Thioredoxin, here the version from Polyporaceae, poses a mixed chemical problem. The site is partly greasy, with an exposed tryptophan, a cysteine, prolines and isoleucines. Its loops also offer backbone groups that want hydrogen-bond partners, and an arginine and a lysine add positive charge. A binder has to satisfy all three demands at once. Thioredoxin is a small redox protein that reduces disulfide bonds in other proteins.

No binding measurements were used here: structures and outcomes alike are computed predictions.

Target sequence: MVVKAISGIEEYHSIINSDKVVLVEFWAQWCGPCRVMSPVFENMSNGTNGIQFFKVNIDDEDAISGEIGVRSIPMFVAFQHGRKIDQFIGASPPGLETLIHKVKASA

The binder is a 78-residue miniprotein, and the first working design is the starting one.

Starting binder sequence: MNYLTDEQQQKVKELVEKYFPGWTAAFTFEKHGAQIDLIDENGKIVNSPFVLPLLEGEAFFKMVLDVMEDVLKQALEQ

In silico complex, binder last:
């Protein structure tokens, strides 16, 4: 499964208002740690049921980045019913795996 | 190009030490963003790599403080 890029604020709102847990990677092309983690995020999306995986390029999506207040990348944010329920900052596969397990258990 | 003044960098280091006595921060400034490393009392970098995108003026310093608070809280949870 390929991780879908969110395009535009309306699609973003529709996606994060899901009844399922939605996990979003915030990234940019110039971000070295992001380039390391994007393949990891995609691989985990193929191995994880019950969570929807998306990505947002912060250079392409000023309105989305501004609304959530993205301040550091890579940043992984979990949403459900339009609310942020958890996050993880930084390029750590074990850290991302812990986030995923945590948000699956509380969904 | 100067993204944080020496005084601003010192305030970030004070925030780090508030959470972890004896720790400090190191700053690497690049064209598109900044990397901030947490350094423990033994001189070891202990955080997962991240970068902050640039903002103009005081907004960048304010963002750096907010990010560092989140990163330090994350480090406490281990």
């Amino acid at each position: 499964m390929v991780v879908k890029a969110i395009s535009g604020i309306e699609e973003y709102h529709s996606i994060i208002n899901s009844d399922k847990v939605v996990l979003v990677e915030f990234w940019a092309q110039w971000c070295g740690p992001c380039r390391v983690m994007s393949p990891v995020f995609e691989n985990m999306s193929n191995g994880t049921n019950g969570i929807q995986f998306f990505k947002v390029n912060i250079d392409d999506e000023d309105a989305i980045s501004g609304e959530i207040g993205v301040r550091s990348i890579p940043m992984f944010v979990a949403f459900q019913h339009g609310r942020k329920i958890d996050q993880f900052i930084g390029a750590s596969p074990p850290g991302l795996e812990t986030l995923i397990h945590k948000v699956k258990a509380s969904a | 190009m100067n993204y944080l003044t020496d005084e601003q960098q010192q305030k970030v280091k004070e925030l780090v030490e508030k959470y972890f006595p004896g720790w400090t921060a190191a700053f690497t400034f690049e064209k598109h963003g900044a990397q901030i490393d947490l350094i423990d009392e033994n001189g070891k970098i202990v955080n997962s790599p991240f970068v902050l995108p640039l903002l103009e003026g005081e907004a960048f310093f304010k963002m750096v403080l907010d990010v560092m608070e989140d990163v330090l809280k994350q480090a406490l949870e281990q």

In its predicted complex, a binder loop around Val51 covers the target's Trp30, Cys31, Pro33 and Ile73, while the binder's second helix runs past the target's Arg71 and Ile89. Each candidate below changes two binder residues at once, so its outcome belongs to the pair.

### Candidate 1: P49M and V51N

Is the P49M and V51N variant predicted to bind the target worse?

Result: Yes, much worse, by prediction; the starting design remains the working design. Both residues sit in the binder's central loop. Pro49 touches the target's Pro33 and Ala91, Val51 sits against Trp30, Cys31, Pro33 and Ile73, and each shares a backbone-to-backbone hydrogen bond with the target. The variant's placement is too uncertain to say which contacts survive. A likely factor is polar Asn51 replacing a greasy side chain in a greasy pocket.

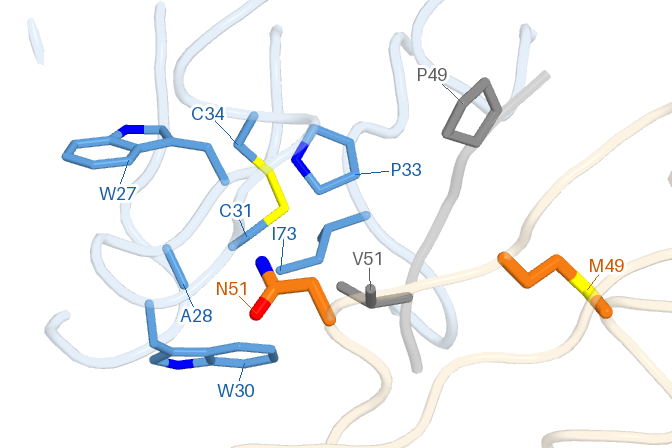
Close-up of P49M and V51N, modelled onto the earlier design's pose, with the old side chains gray, the new ones orange and target residues including Trp30, Cys31, Pro33 and Ile73 blue. The close-ups each come from a single predicted structure, whose polar contacts are dashed; a bond that most other predictions lack is treated as absent in the text.

### Candidate 2: S48K and V51L

Should I prioritize S48K with V51L when choosing which binders to make?

Result: No, deprioritize it; predicted binding falls sharply, and the working design is unchanged. Ser48, at the end of a binder strand, rests on the target's Gly90, and Val51 fills the greasy pocket beside Trp30. The model does not settle on a reliable pose for the pair. Leu51 is still greasy, so lost greasiness cannot be the reason there; its extra bulk, or the long charged Lys48, may be.

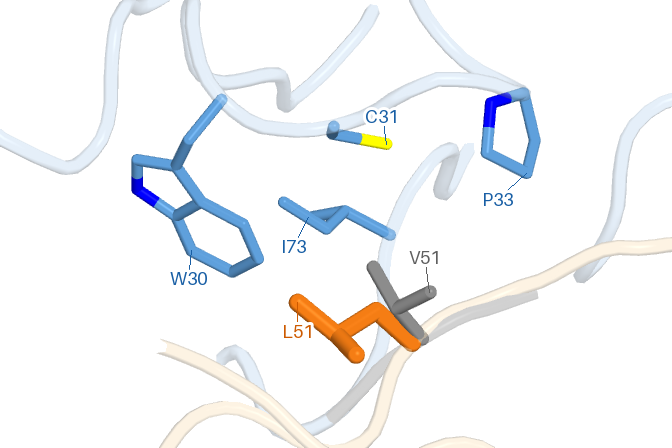
Close-up of V51L, modelled onto the earlier design's pose, near target residues Trp30, Cys31, Pro33 and Ile73.

### Candidate 3: D66P and D70K

Is predicted binding preserved, improved, or reduced following D66P and D70K?

Result: Reduced, and by a large margin in the prediction; the working design stays. Both positions lie on the binder's second helix. Asp70 forms a salt bridge with the target's Arg71, and Asp66 only grazes that same arginine. No dependable pose emerges for the variant. Lys70 would put positive charge near positive charge, and proline tends to disrupt helices, so either change could plausibly contribute.

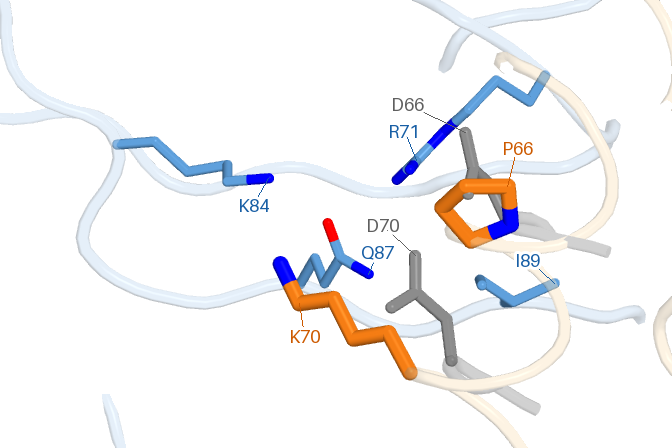
Close-up of D66P and D70K, modelled onto the earlier design's pose, near target residues Arg71, Lys84, Gln87 and Ile89.

### Candidate 4: S48E and V51R

Is the S48E and V51R variant predicted to bind the target worse?

Result: Yes, far worse according to the model, so nothing is carried forward. Ser48 is a small residue against the target's Gly90, while Val51 packs among Trp30, Cys31, Pro33 and Ile73. The new contacts cannot be read with any confidence. The probable difficulty is charge: Arg51 would bring a long, charged side chain to a mostly greasy pocket.

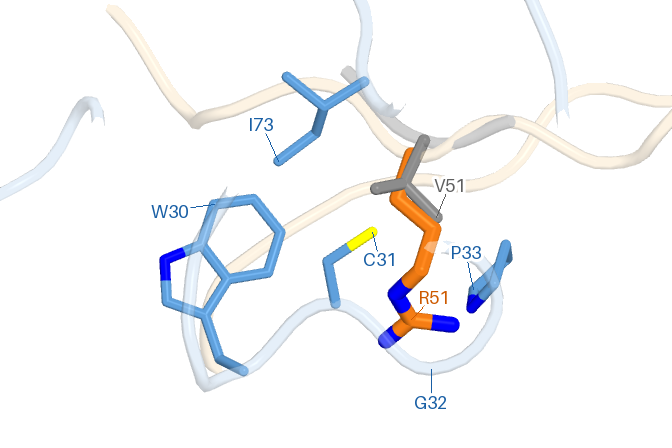
Close-up of V51R, modelled onto the earlier design's pose, near target residues Trp30, Cys31, Gly32, Pro33 and Ile73.

### Candidate 5: V51Y and D70A

Should I prioritize V51Y with D70A when choosing which binders to make?

Result: No, deprioritize it; binding is predicted to drop steeply, and the working design holds. Val51 is the loop residue in the greasy pocket, and Asp70 is the helix residue paired with the target's Arg71. The variant's pose is unreliable, so its contacts are unknown. One loss is clear from chemistry alone: Ala70 has no charge with which to answer Arg71. Tyr51 is also much larger than valine.

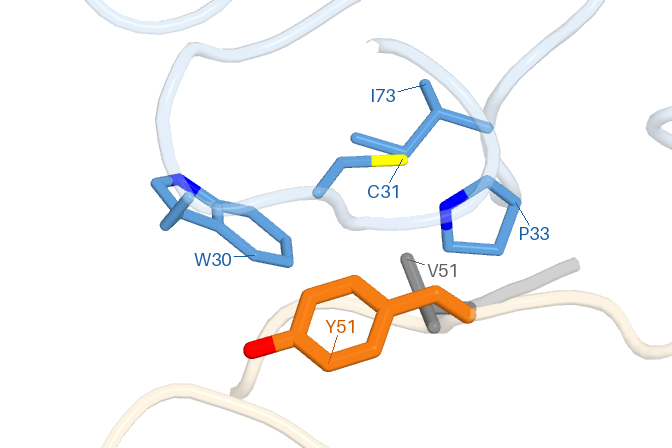
Close-up of V51Y, modelled onto the earlier design's pose, near target residues Trp30, Cys31, Pro33 and Ile73.

### Candidate 6: G33H and F50V

Is predicted binding preserved, improved, or reduced following G33H and F50V?

Result: Reduced, in the model's estimate, and the working design is kept. Gly33, on a binder strand, comes only marginally near the target's Trp30. Phe50, in the central loop, lies against the target's Ile89. With the variant's pose in doubt, no replacement contacts can be named. Val50 is still greasy but smaller than phenylalanine, so it may cover less of the target.

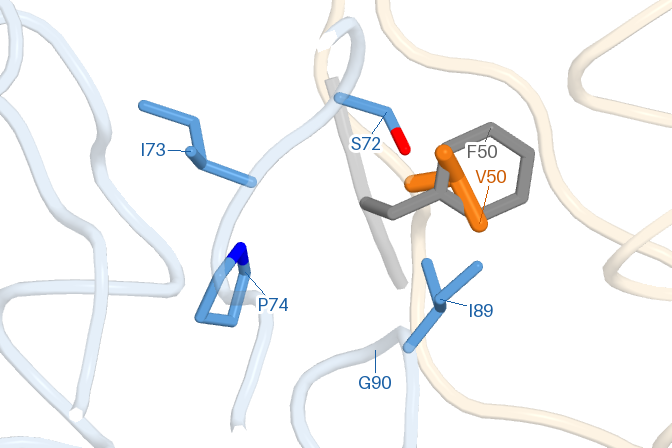
Close-up of F50V near target residues Ser72, Ile73, Pro74, Ile89 and Gly90.

### Candidate 7: D70Q and Q74P

Is the D70Q and Q74P variant predicted to bind the target worse?

Result: Yes, worse in the prediction; the working design does not change. These residues are neighbors on the second helix, one turn apart. Asp70 pairs with the target's Arg71, while Gln74 packs against Phe88 and hydrogen-bonds through its side chain to the backbone of Ile89. The model is unsure where the variant sits. Still, Gln70 lacks the negative charge and Pro74 lacks the hydrogen-bonding side chain, so both interactions are likely to suffer.

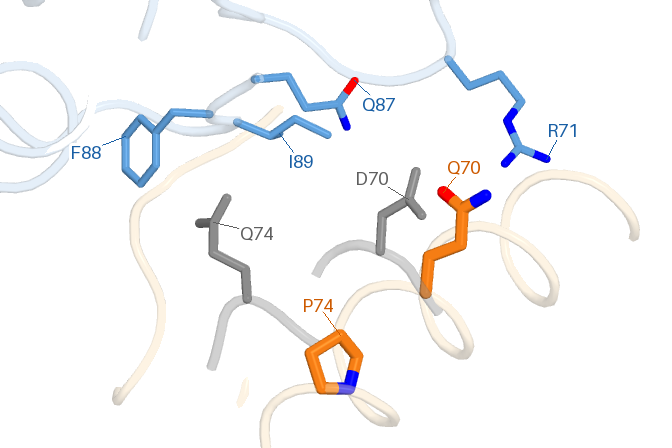
Close-up of D70Q and Q74P near target residues Arg71, Gln87, Phe88 and Ile89.

### Candidate 8: S48T and D70Y

Should I prioritize S48T with D70Y when choosing which binders to make?

Result: No, deprioritize it; predicted binding falls a long way, and the starting design remains in place. Ser48 touches the target's Gly90, and Asp70 holds the salt bridge to Arg71. No trustworthy arrangement is predicted for the variant. S48T is a small change that keeps the hydroxyl, whereas D70Y removes a negative charge facing a positive one. That makes D70Y the likelier culprit, though the pair does not prove it.

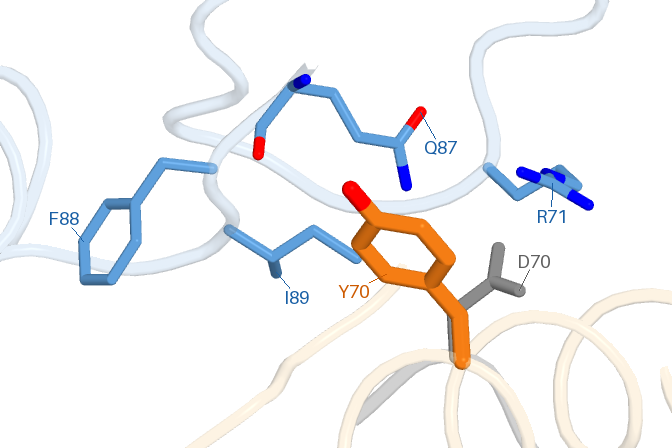
Close-up of D70Y, modelled onto the earlier design's pose, near target residues Arg71, Gln87, Phe88 and Ile89.

### Candidate 9: F50N and D70W

Is predicted binding preserved, improved, or reduced following F50N and D70W?

Result: Reduced, with a large predicted loss, so the working design stands. Phe50 provides greasy contact with the target's Ile89 from the loop, and Asp70 provides charge for Arg71 from the helix. What the variant touches is unclear. Both changes run against the local chemistry, since Asn50 is polar where the contact is greasy and Trp70 is uncharged where the partner is positive.

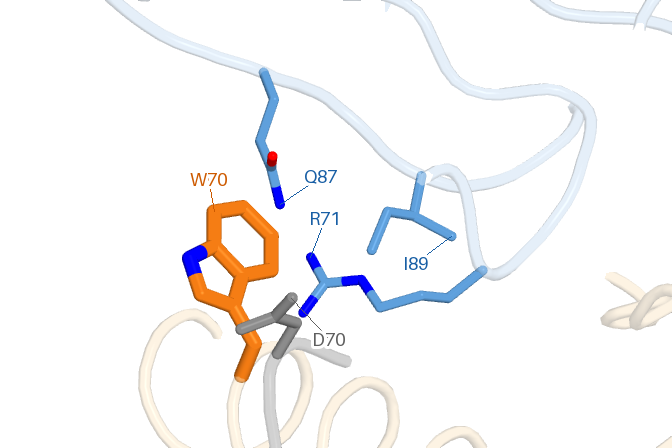
Close-up of D70W, modelled onto the earlier design's pose, near target residues Arg71, Gln87 and Ile89.

### Candidate 10: V51P and Q74R

Is the V51P and Q74R variant predicted to bind the target worse?

Result: Yes, substantially worse by computation, and neither mutation is kept. Val51 shares a backbone-to-backbone hydrogen bond with the target's Ile73 as well as its greasy contacts. Gln74, on the helix, packs on Phe88 and bonds to the backbone of Ile89. The variant's pose cannot be relied on. Proline has no backbone N–H, which may limit hydrogen bonding at position 51.

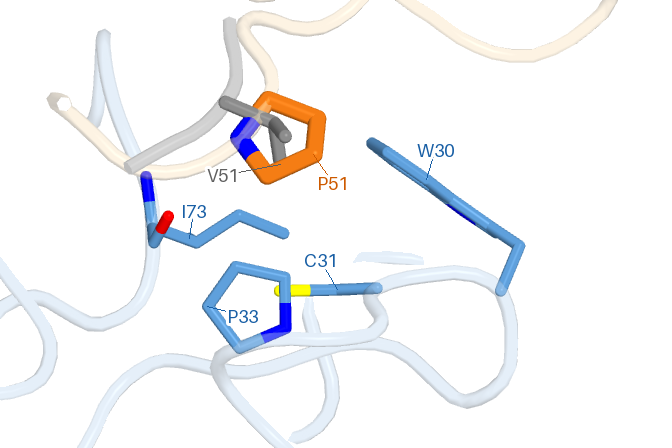
Close-up of V51P, modelled onto the earlier design's pose, near target residues Trp30, Cys31, Pro33 and Ile73.

### Candidate 11: V51M and V67Y

Should I prioritize V51M with V67Y when choosing which binders to make?

Result: No, deprioritize it; the model expects a large fall in binding, and the working design carries on unchanged. Val51 occupies the pocket by Trp30, and Val67, on the second helix, packs against the target's Arg71 and Ser72. The prediction leaves the variant's contacts unresolved. Both replacements are bigger than valine, so crowding is a reasonable guess.

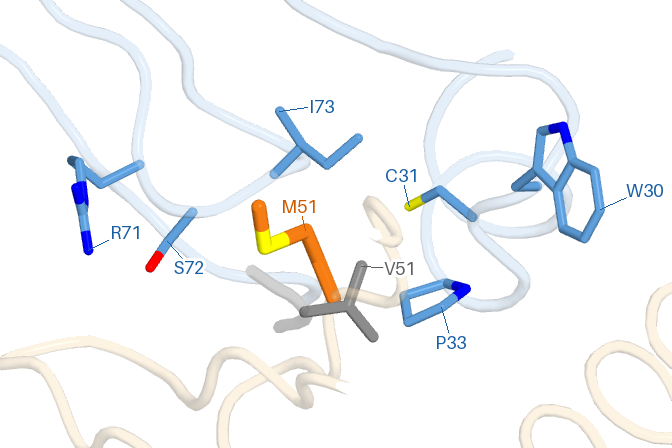
Close-up of V51M near target residues Trp30, Cys31, Pro33, Arg71, Ser72 and Ile73.

### Candidate 12: G33L and S48N

Is predicted binding preserved, improved, or reduced following G33L and S48N?

Result: Reduced, strongly so in the prediction, and the working design remains. Gly33 makes only a marginal approach to the target's Trp30, and Ser48 rests on Gly90. The variant has no well-defined pose, and the old contacts, both modest, do not explain so large a drop. Added bulk at two small residues is one possibility.

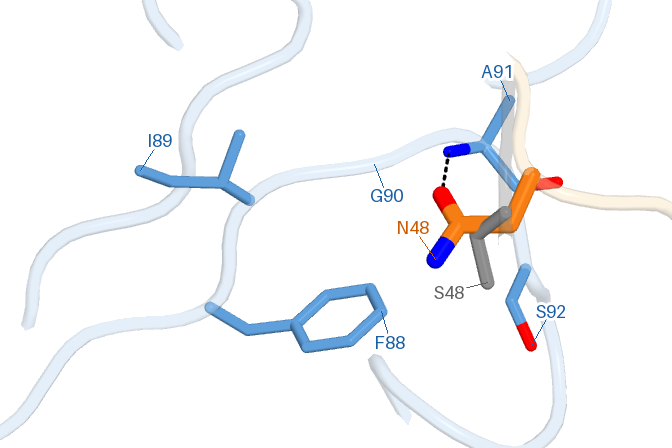
Close-up of S48N near target residues Phe88, Ile89, Gly90, Ala91 and Ser92.

### Candidate 13: V51F and D66P

Is the V51F and D66P variant predicted to bind the target worse?

Result: Yes, a great deal worse as modelled; the starting design is still the working design. Val51 lies in the greasy loop pocket, and Asp66 sits on the second helix at the fringe of the target's Arg71. The variant's position is again uncertain. Phe51 is greasy but far bulkier than valine, and Pro66 may disturb the helix; the pair cannot separate these effects.

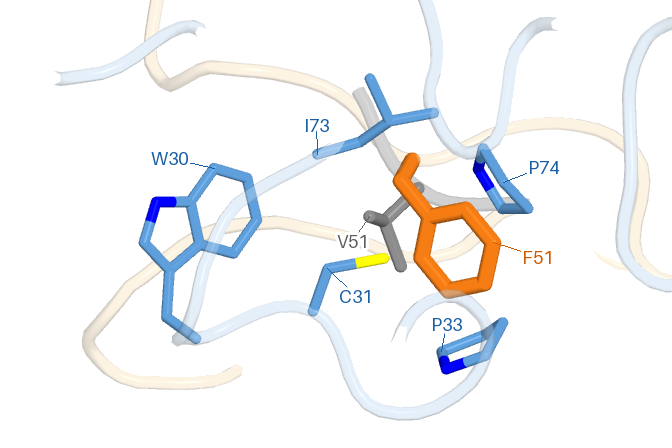
Close-up of V51F, modelled onto the earlier design's pose, near target residues Trp30, Cys31, Pro33, Ile73 and Pro74.

### Candidate 14: N47W and S48T

Should I prioritize N47W with S48T when choosing which binders to make?

Result: Yes, prioritize it; predicted binding rises by a large margin, and both mutations enter the working design. These strand residues sit next to each other. Asn47 has no steady contact beforehand, but Trp47 packs on the target's Phe88, Gly90 and Ser92, and its side chain hydrogen-bonds to the backbone of Ile89. Ser48 touches Gly90; Thr48 instead packs on Pro33 and shares a backbone-to-backbone bond with Ala91.

The whole pose shifts. Pro49 gives up its contacts with Pro33 and Ala91, while binder residue Gln35 gains Pro33 and Phe50 gains Trp30 plus a backbone hydrogen bond to Ser72. The broader contact probably helps, but the credit is shared.

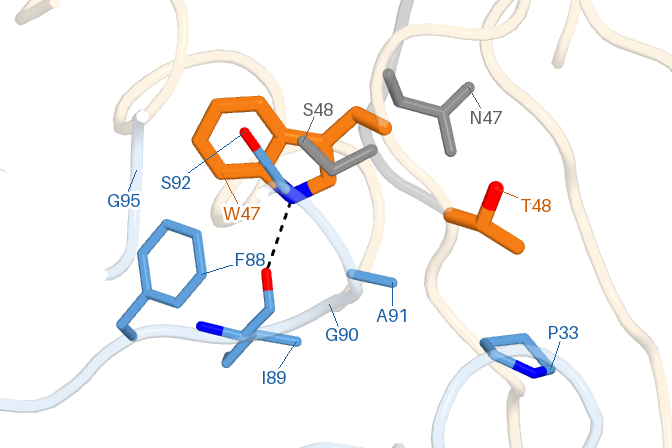
Close-up of N47W and S48T near target residues Pro33, Phe88, Ile89, Gly90, Ala91, Ser92 and Gly95.

### Candidate 15: F50K and Q78D

Is predicted binding preserved, improved, or reduced following F50K and Q78D?

Result: Reduced, and heavily, by prediction; the working design keeps Phe50 and Gln78. In the shifted pose, Phe50 packs on the target's Trp30, Pro33 and Ile73. Lys50 keeps Trp30 and the backbone hydrogen bonds to Ser72 and Ile73, but loses the packing on Pro33 and Ile73. Near the binder's end, Gln78 bonds to and packs on Thr98, whereas Asp78 makes only faint contact there. Lost greasy surface at position 50 is a plausible cause, alongside the loss at 78.

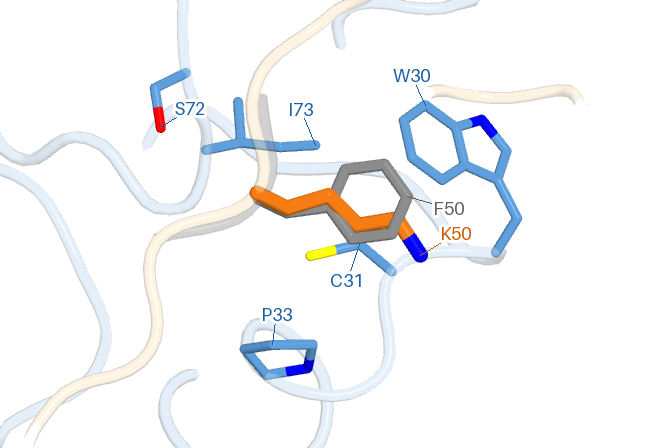
Close-up of F50K near target residues Trp30, Cys31, Pro33, Ser72 and Ile73.

### Candidate 16: L54Y and V71L

Is the L54Y and V71L variant predicted to bind the target worse?

Result: Yes, worse in the model's view, so the working design is retained. Leu54, in the loop, packs on the target's Arg71; Tyr54 loses that and only skims Val70. On the helix, Leu71 keeps valine's contact with Ile89, and nearby Gln74 even gains a hydrogen bond to the backbone of Gln87. The lost packing on Arg71 may outweigh that gain, though the contacts do not settle it.

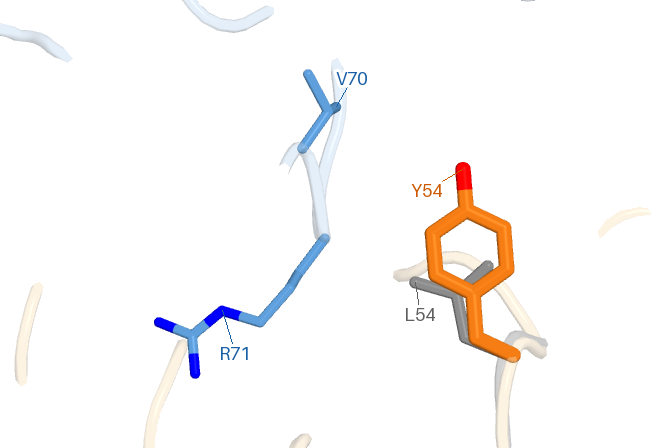
Close-up of L54Y near target residues Val70 and Arg71.

### Candidate 17: W47N and A75E

Should I prioritize W47N with A75E when choosing which binders to make?

Result: Yes, prioritize it; binding is predicted to improve, and both mutations are carried forward. Position 47 returns to its original asparagine. Trp47's packing on Phe88 disappears, but Asn47 still packs on Gly90 and Ser92, and its side chain hydrogen-bonds to the backbones of Ile89 and Ala91. Position 75, on the helix, has no steady target contact before or after.

Elsewhere, Asp66 gains a salt bridge with Arg71, while Phe50 loses its backbone bond to Ser72 and Val67 loses its packing there. The extra polar and charged interactions may explain the gain, but Glu75's share is unclear.

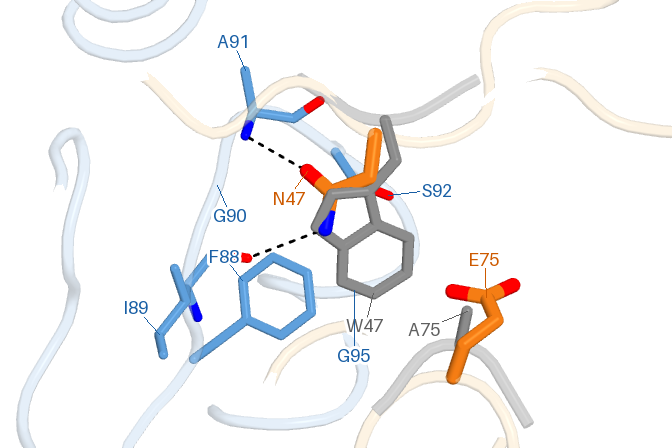
Close-up of W47N and A75E near target residues Phe88, Ile89, Gly90, Ala91, Ser92 and Gly95.

### The final design and what this target wants

The last working design is the best overall, predicted to bind far better than the start. It differs from the start by only two residues, Thr48 and Glu75.

Final binder sequence: MNYLTDEQQQKVKELVEKYFPGWTAAFTFEKHGAQIDLIDENGKIVNTPFVLPLLEGEAFFKMVLDVMEDVLKQELEQ

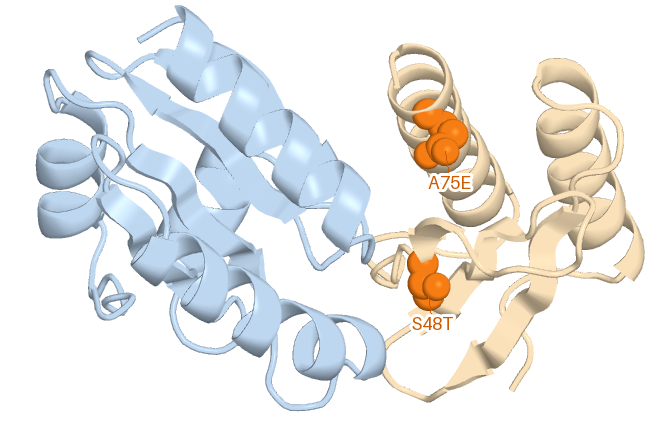
The whole final complex, with the target pale blue, the binder pale orange and the side chains that differ from the start shown as orange spheres.

The predictions favor a greasy loop against the target's Trp30 and Ile73. Phe50 is the clearest case: valine, asparagine and lysine there all accompany losses, so a large greasy side chain looks safest. In the final pose Leu52 also covers Trp30, Ile58, Val70 and Ile73, and Leu54 packs on Arg71. All seven replacements tried at Val51 coincide with large predicted losses, but every one was paired and tested before the pose shifted, so the advice to keep valine is provisional.

Arg71 wants negative charge. Asp70 supplies it, and lysine, alanine, glutamine, tyrosine and tryptophan all appear in weaker candidates. Asp66 joins in the final pose, and proline there fared badly twice. Farther along the helix, Gln74 reaches the backbone of Ile89, and proline or arginine looks unwise. Glu77 pairs with Lys102, and Gln78 hydrogen-bonds to Thr98.

Along the strand, the target's exposed backbone rewards small polar residues: Asn47 bonds to Ile89 and Ala91, and Thr48 suits Pro33 and Ala91. Lysine, glutamate and asparagine at 48 all came with large losses. Threonine itself appears in one poor pair and one strong one, so its partner matters.

What to avoid, then, is positive charge or lost negative charge facing Arg71, polar or charged side chains in place of Phe50, and proline in the contacting helix. Because mutations were always paired, these are leanings for the next design, not settled rules.